Designing a nanobody against a cyanobacterial plasmid stabilization protein

The surface this nanobody covers is made of a strand near the target's N terminus and the faces of neighboring helices, where hydrophobic side chains lie among polar and charged ones. The target is a plasmid stabilization system protein from Cyanophyceae, possibly a single domain of it. All structures and binding outcomes here are computed predictions, with no measured affinities behind them.

Target sequence: MPYQVIISPTAADQIRELTARQRSMVLEGISQQLTSQPTVETRNRKLMRPNPLASWELRIGQLRVYYDVEEEPEAIVEILAVGIKDRNQVRFGDRLWEETDEDS

Starting nanobody: QVKLQESGGGLVQPGESLTLSCAVSVRVTFPASYGWYRQAPGKQREMVASIDVLDDLTYLDSVKGRFTVSRDNTKNTVKLQMNSLKPEDTAIYYCNAKIYIDGRLDDYWGQGTQVTVSS

The two are predicted to dock like this:
């Protein structure tokens, strides 16, 4: 059963800051990886520890897509943040974030 | 199955307005963009207006300020408000959707609706 994709205003702003190639990679990757089985862990889809960003992380090369999944009343994937891996942190525009950072 | 159906075309006088509407047959899971294209006899099809998944708008230079594209996801419709129509706007207008399916963008087209602005 396919999931509907919704992009939050925050994630939309972050996607606009990407290069055209990175934007295409994010949107294509969301289509490939998140519309069918977004809650099945793989090497690229991970359930995250509790944090203020999202429950799930999708890896696309250096790109990181943070999302939540709703099953009821409709199957929805909400894209909450999009960033670029920078060493052991993720960059959202000029801001750096680690998984243990509680003030994101 | 995604199907697009245009309506609202017709014959008008210069300076008048028309609203084109495009009904999308099913709720689309991941649309990349919706747009309006037009083709006059003997000319290539050209993009007139589009709205993408981030809600960014793009217009053909010759229609800026006169045409407005919008969408209503609750009604699965896309509209083109055409004001201050000119004879050079005469064309068949097509609704287009570009939809992400399994990492690919696929194009969907309506059958078109005729807009004629008398000279």
């Amino acid at each position: 059963m396919p999931y509907q994709v919704i992009i939050s205003p925050t994630a939309a702003d972050q996607i606009r800051e990407l290069t055209a190639r990175q934007r295409s990679m994010v949107l294509e990757g969301i289509s490939q990886q998140l519309t069918s089985q977004p809650t099945v862990e793989t090497r690229n889809r991970k359930l995250m520890r509790p944090n203020p960003l999202a429950s799930w992380e999708l890896r696309i090369g250096q790109l990181r897509v943070y999302y939540d999944v709703e099953e009821e009343p409709e199957a929805i994937v909400e894209i909450l943040a999009v960033g670029i891996k920078d060493r052991n942190q993720v960059r959202f525009g000029d801001r750096l974030w680690e998984e243990t950072d509680e003030d994101s | 199955q995604v199907k697009l159906q245009e309506s609202g075309g017709g014959l008008v006088q210069p300076g008048e307005s028309l609203t084109l509407s495009c009904a999308v047959s099913v709720r689309v899971t991941f649309p990349a963009s919706y747009g309006w294209y037009r083709q006059a006899p003997g000319k290539q099809r050209e993009m007139v207006a589009s709205i993408d998944v981030l809600d960014d708008l793009t217009y053909l230079d010759s229609v800026k300020g006169r045409f407005t594209v919008s969408r209503d996801n609750t009604k699965n419709t896309v509209k083109l408000q055409m004001n201050s129509l000119k004879p050079e706007d005469t064309a068949i207008y097509y609704c287009n959707a570009k939809i992400y399916i399994d990492g690919r963008l696929d194009d969907y087209w309506g059958q078109g609706t005729q807009v004629t602005v008398s000279s």

Residues are numbered sequentially along each chain, not by an antibody scheme. Every swap is in the binder. Each mutant is made from and compared with the parent sequence, meaning the best design so far, and its swaps are dropped unless it becomes the new parent.

1. Gly103 in CDR3 makes a backbone hydrogen bond to the target's Ser31. Would Gly103→Ser be considered an affinity-maturing change? No, it is predicted to erode affinity. The serine rests against target Gln32, and the hydrogen bond is gone. Glycine's small size and backbone freedom may be what lets the loop make that bond.

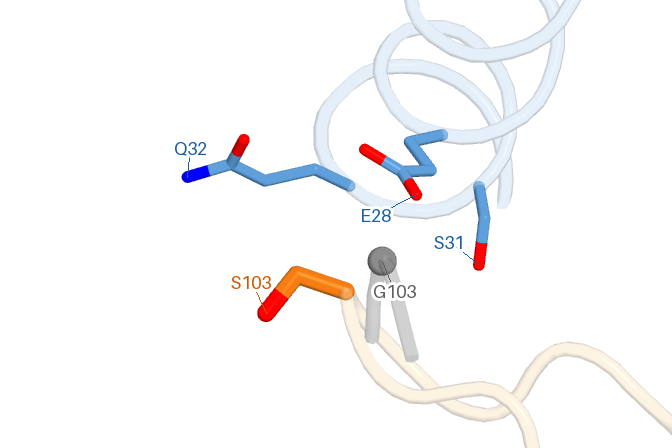
Gly103→Ser beside target Glu28, Ser31 and Gln32, with the old side chain gray, the new one orange and target residues blue, as in all the close-ups. Only one of the repeated predictions is pictured each time, with dashes for its possible hydrogen bonds; the text follows the consensus of the predictions, so the two can differ.

2. Thr29 in CDR1 touches the target's Pro2 and Tyr3 and pairs backbone to backbone with its Val5, while Leu105 in CDR3 has no lasting target contact. Is the effect of Thr29→Ser + Leu105→Lys on affinity positive, negative, or null? Positive, by prediction, and this mutant becomes the parent sequence. Ser29 keeps the backbone pairing and now meets target Thr35, while Lys105 stays off the interface. A smaller residue may sit more easily beside the strand, but neither swap is tested alone, so neither can take the credit.

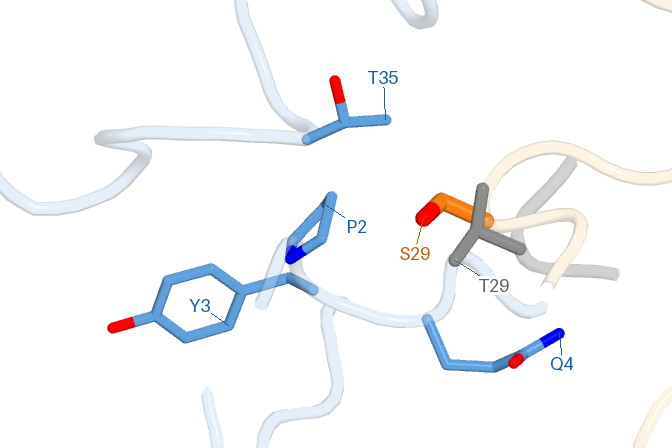
Thr29→Ser with target Pro2, Tyr3, Gln4 and Thr35.

3. Leu54 in CDR2 nestles among the target's Ile7, Ala12, Ile15 and Arg16, and its backbone hydrogen-bonds to that arginine. Would you expect Leu54→His to help this binder engage the target? No, it is predicted to hinder engagement severely. The mutant cannot be placed reliably on the target, so its contacts are unknown. A flat, polar ring is probably a poor substitute for leucine in this largely hydrophobic patch.

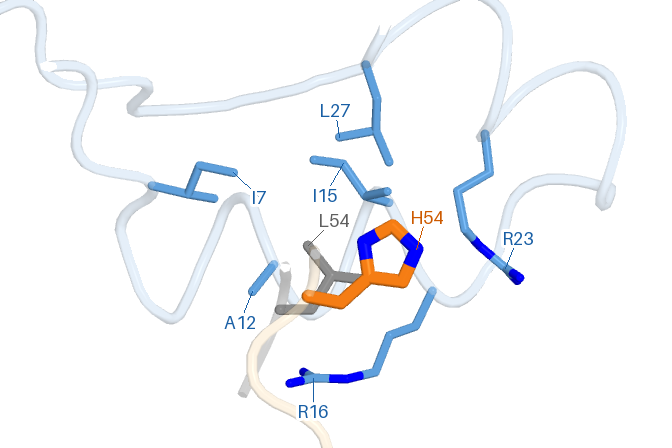
Leu54→His, overlaid on the parent's pose, with target Ile7, Ala12, Ile15 and Arg16.

4. Phe30 in CDR1 lies against the target's Val5, Leu27, Ile30 and Ser31. Is the Phe30→Tyr mutant a weaker or stronger partner for the target? Much weaker, the modelling suggests. Of those neighbors the tyrosine retains only Ser31, and binder Ser29 loses touch with target Thr35. The added hydroxyl likely finds neither room nor a partner among the hydrophobic side chains.

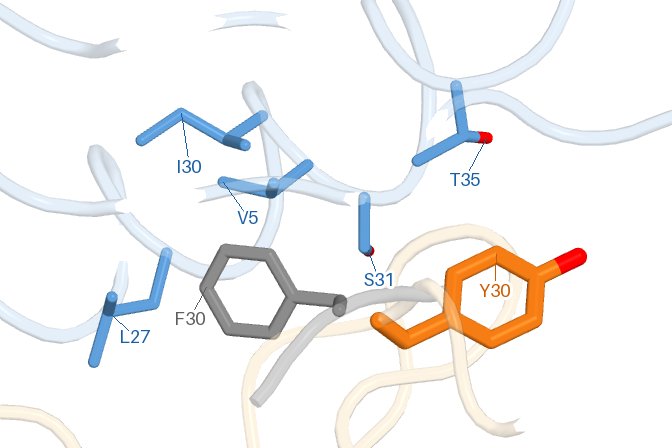
Phe30→Tyr with target Val5, Leu27, Ile30, Ser31 and Thr35.

5. Asp102 in CDR3 only grazes the target's Ser31 and Gln32. Does the Asp102→Asn mutant hold on to the target more tightly? Seemingly not; its predicted grip stays similar. Asparagine brushes the same residues just as lightly, which suggests that the negative charge contributes little here.

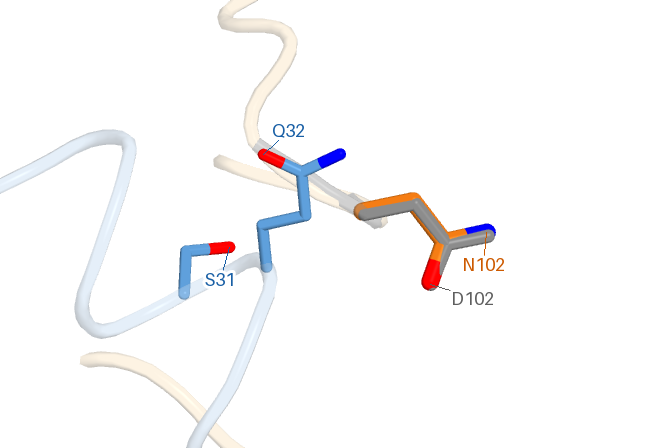
Asp102→Asn with target Ser31 and Gln32.

6. Tyr100 in CDR3 covers the target's Leu27, Glu28 and Ser31. Would Tyr100→Lys count as affinity maturation? No, computed affinity falls steeply. Lysine forms a salt bridge with Glu28 and still touches Ser31, but it leaves Leu27, which binder Val53 now contacts. Binder Gly103 also loses its hydrogen bond. An exposed salt bridge apparently cannot repay the lost hydrophobic cover and backbone bond.

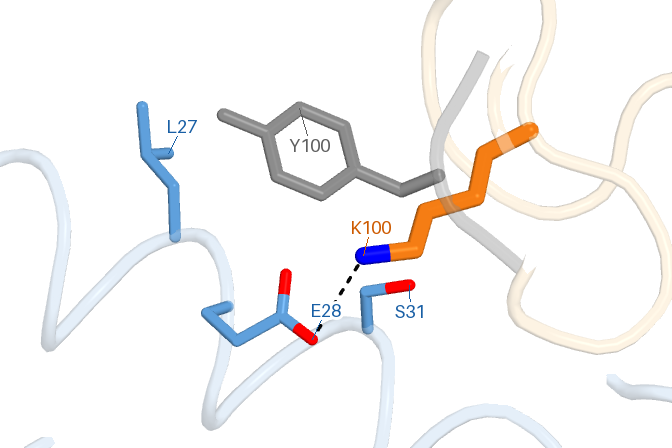
Tyr100→Lys with target Leu27, Glu28 and Ser31.

7. Asp102 skims the target's Ser31 and Gln32, next to Gly103 and its backbone bond to Ser31. Is the effect of Asp102→Asn + Gly103→Ala positive, negative, or null? Strongly negative for predicted affinity. Asn102 has no steady contact, and Ala103 touches Gln32 without the hydrogen bond. Since Asp102→Asn alone is neutral, the alanine is the likely cause, and even a methyl group may be too much here.

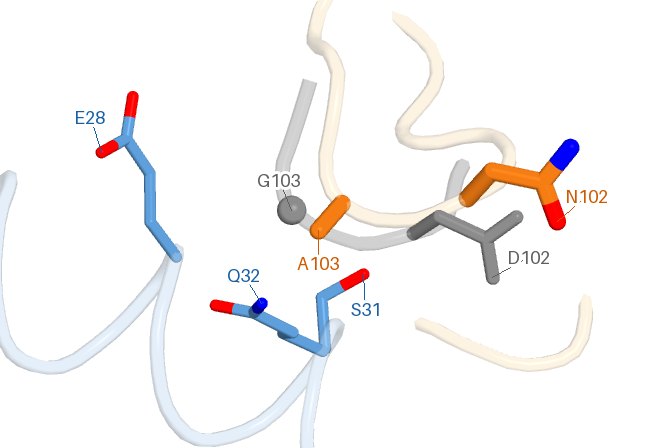
Asp102→Asn + Gly103→Ala with target Glu28, Ser31 and Gln32.

8. Asp56 in CDR2 lies against the target's Arg16 and forms a salt bridge with it. Would you expect Asp56→Trp to help engagement? No, the prediction is a large setback. Tryptophan still touches Arg16, but the salt bridge is lost. Aromatic rings can pair well with arginine, yet this site seems to depend on the opposite charge.

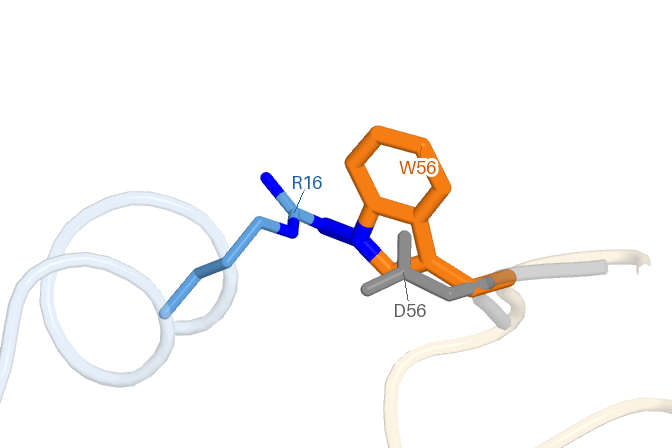
Asp56→Trp with target Arg16.

9. Phe30 occupies the patch formed by the target's Val5, Leu27, Ile30 and Ser31. Does Phe30→Met make a weaker or stronger partner? Stronger, it appears from the model, and this mutant becomes the parent sequence. Methionine keeps all those contacts and reaches target Thr35. Nearby, binder Arg27 hydrogen-bonds to target Gln4, binder Ser29 bonds to the backbone of target Tyr3, and binder Pro31 meets target Ile7, although Tyr100 slips off target Ser31. A flexible hydrophobic chain probably fits the patch better than a rigid ring and lets CDR1 settle along the strand.

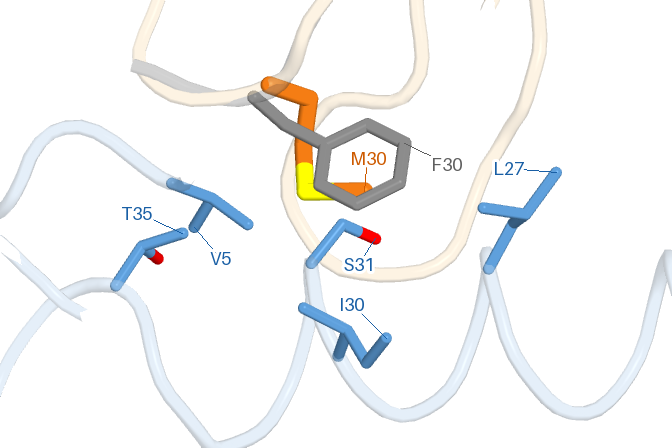
Phe30→Met with target Val5, Leu27, Ile30, Ser31 and Thr35.

10. Asp56 remains paired with the target's Arg16 in this parent. Does the Asp56→Val mutant hold on more tightly? Seemingly not; its modelled grip loosens. Valine finds no lasting contact, the binder shifts on the target, and its Arg27 loses the bond to target Gln4. The salt bridge may therefore help to position the whole binder.

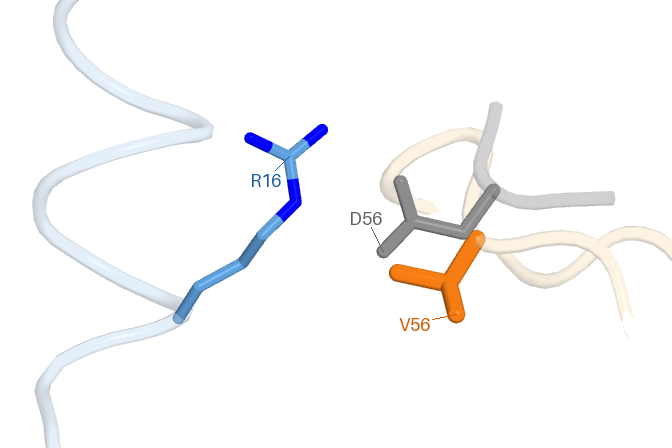
Asp56→Val with target Arg16.

11. Asparagine has nearly the shape of the Asp56 that pairs with target Arg16, but carries no charge. Would Asp56→Asn mature affinity? No, predicted affinity drops sharply. Asn56 makes no steady contact, the pose moves, and binder Pro31 leaves target Val5 and Ile7. Taken with tryptophan and valine, this points to charge as the requirement.

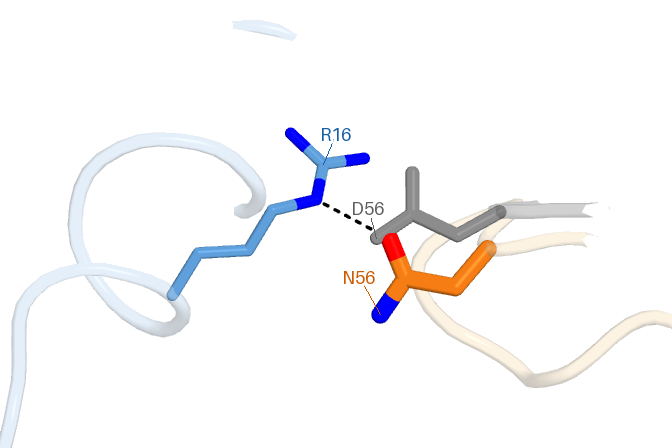
Asp56→Asn with target Arg16.

12. Tyr100 now rests on the target's Leu27 and Glu28. Is the effect of Tyr100→Pro on affinity positive, negative, or null? Negative in the prediction, and by a wide margin. Proline has no sustained target contact, and binder Val53 also comes off Leu27. Binder Arg27 trades target Gln4 for the backbones of Pro2 and Ala75, while binder Ser29 loses its bond to target Tyr3. Proline is probably too short to cover Leu27 and may also distort CDR3.

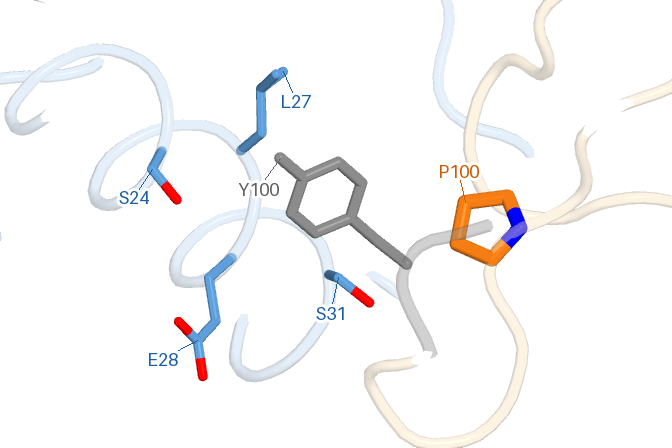
Tyr100→Pro with target Ser24, Leu27, Glu28 and Ser31.

13. With Tyr100 still lying across the target's Leu27 and Glu28, would you expect Tyr100→Met to help engagement? No, predicted engagement is about the same, so tyrosine stays. Methionine touches Leu27, Glu28 and Ser31. Binder Asp102 gains a backbone bond to target Ser31, while binder Arg27 loses its bond to target Gln4. The position seems to need a long hydrophobic side chain over Leu27, which need not be aromatic.

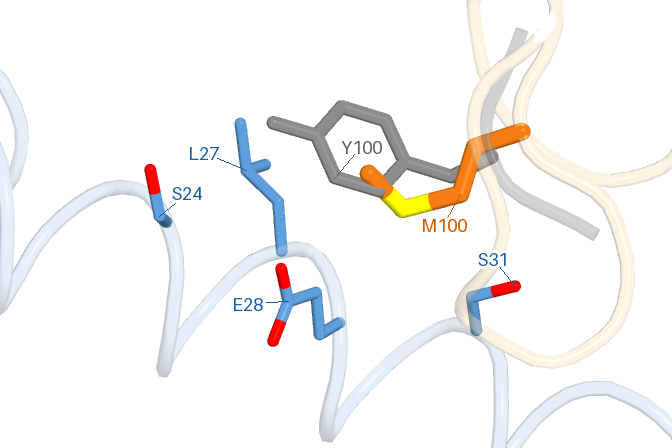
Tyr100→Met with target Ser24, Leu27, Glu28 and Ser31.

14. The binder's Pro31 in CDR1 sits against the target's Val5 and Ile7. Is the Pro31→Arg mutant a weaker or stronger partner? Far weaker, according to the prediction. No dependable binding pose emerges. A long, charged side chain is likely unwelcome against these hydrophobic residues, and the loop may also miss proline's rigidity.

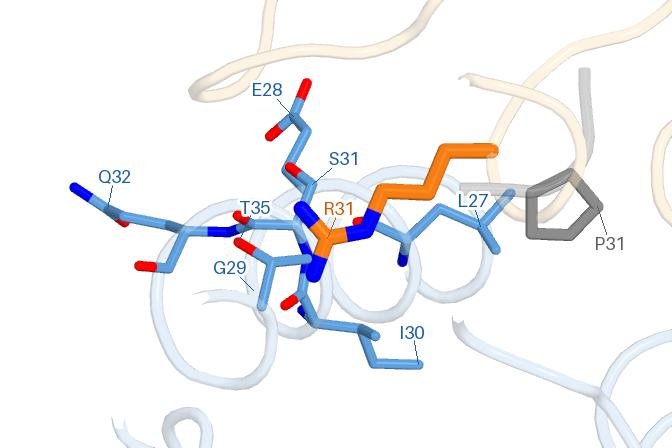
Pro31→Arg, overlaid on the parent's pose, with target Leu27, Glu28, Ile30, Ser31 and Thr35.

15. Ala32 in CDR1 has no regular contact with the target. Does the Ala32→Pro mutant hold on more tightly? Seemingly yes, in the computed complex, and it becomes the parent sequence. Pro32 also stays clear of the target, and the binder gives up the contacts from its Arg27 to target Gln4 and from its Pro31 to target Ile7. Contacts do not explain the gain, though proline may stiffen CDR1 in a useful shape.

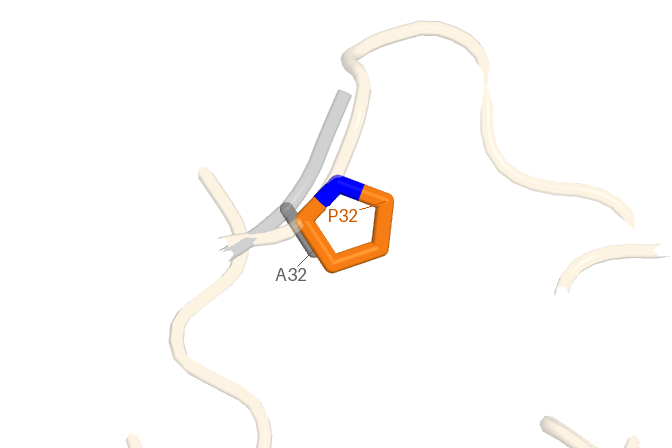
Ala32→Pro, with no target residue near enough to be drawn.

16. Met30 touches the target's Val5, Leu27, Ile30 and Ser31, and Gly103 bonds to that same serine. Would Met30→Tyr + Gly103→Leu be an affinity-maturing change? No, it is predicted to erode affinity badly. The mutant's position on the target is too uncertain to read contacts from. The blame cannot be divided, but earlier mutants make both tyrosine at binder position 30 and a side chain at 103 suspect.

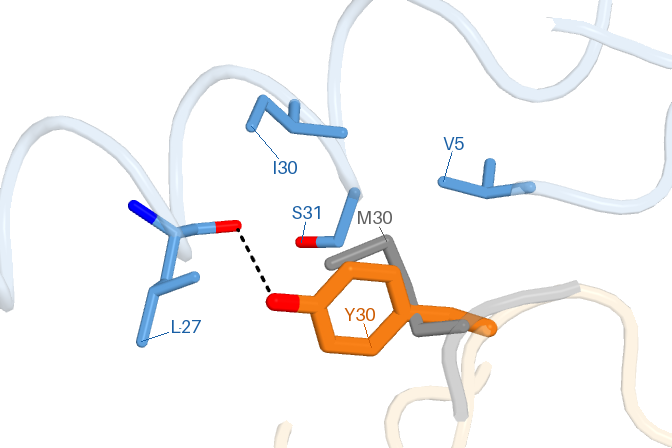
Met30→Tyr, from the mutant that also carries Gly103→Leu, with target Val5, Leu27, Ile30 and Ser31.

17. Tyr100 continues to cover the target's Leu27 and Glu28. Is the effect of Tyr100→Asp positive, negative, or null? Heavily negative for modelled affinity. Aspartate hydrogen-bonds to target Ser31, and binder Asn73 gains a backbone bond to target Gln4, but both position 100 and Met30 lose target Leu27. As with lysine and proline, uncovering Leu27 seems costly, and Glu28 may repel the new charge.

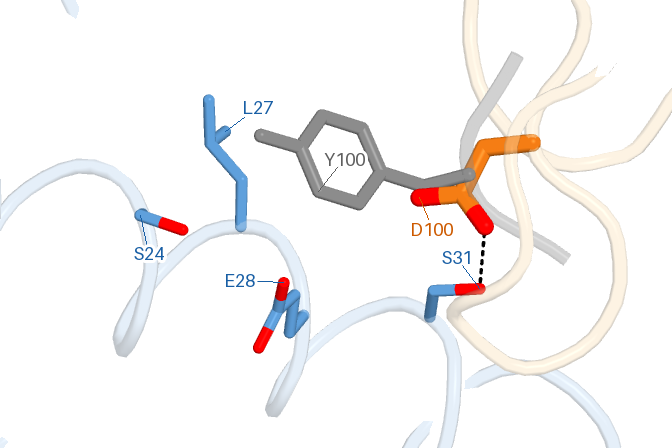
Tyr100→Asp with target Ser24, Leu27, Glu28 and Ser31.

18. Gly103 still makes its backbone bond to the target's Ser31. Would you expect Gly103→Pro to help engagement? No, it should hinder it greatly, by prediction. Proline loses the bond and merely brushes target Gln32. Binder Tyr100 picks up a backbone bond to target Ser31, but binder Pro31 leaves target Val5. Like the other replacements, proline probably cannot adopt the close-fitting turn that glycine allows.

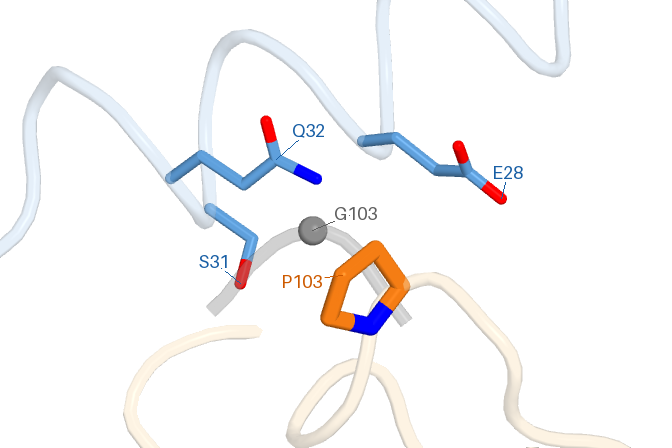
Gly103→Pro with target Glu28, Ser31 and Gln32.

The best design overall is mutant 15, which carries Thr29→Ser + Phe30→Met + Ala32→Pro + Leu105→Lys. It is predicted to bind far better than the starting nanobody, and its interface is modelled with confidence.

Final sequence: QVKLQESGGGLVQPGESLTLSCAVSVRVSMPPSYGWYRQAPGKQREMVASIDVLDDLTYLDSVKGRFTVSRDNTKNTVKLQMNSLKPEDTAIYYCNAKIYIDGRKDDYWGQGTQVTVSS

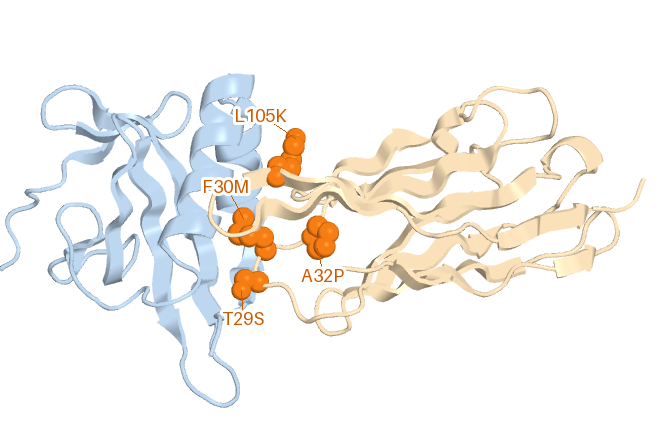
The whole final complex, with the target pale blue, the binder pale orange and the side chains that differ from the start as orange spheres.

The predictions favor a binder that covers this target's hydrophobic residues and secures the edges with polar bonds. In CDR1, they favor flexible, nonpolar methionine at position 30 against target Val5, Leu27, Ile30 and Ser31, followed by proline at 31 against Val5 and proline at 32 away from the interface. Binder Ser29 bonds to the backbone of target Tyr3 and Val5, and binder Arg27 forms a salt bridge with target Glu74, though the separate worth of each is untested.

In CDR2, they favor leucine at 54 for the patch of target Ile7, Ala12, Ile15 and Arg16, and a negative charge at 56 opposite Arg16. In CDR3, they favor tyrosine or methionine at 100 over target Leu27, which binder Val53 also touches, and glycine at 103 for the backbone bond to target Ser31. Position 102 tolerates aspartate or asparagine. The changes they disfavor are tyrosine at 30, arginine at 31, histidine at 54, loss of the charge at 56, a charged residue or proline at 100, and any side chain tried at 103.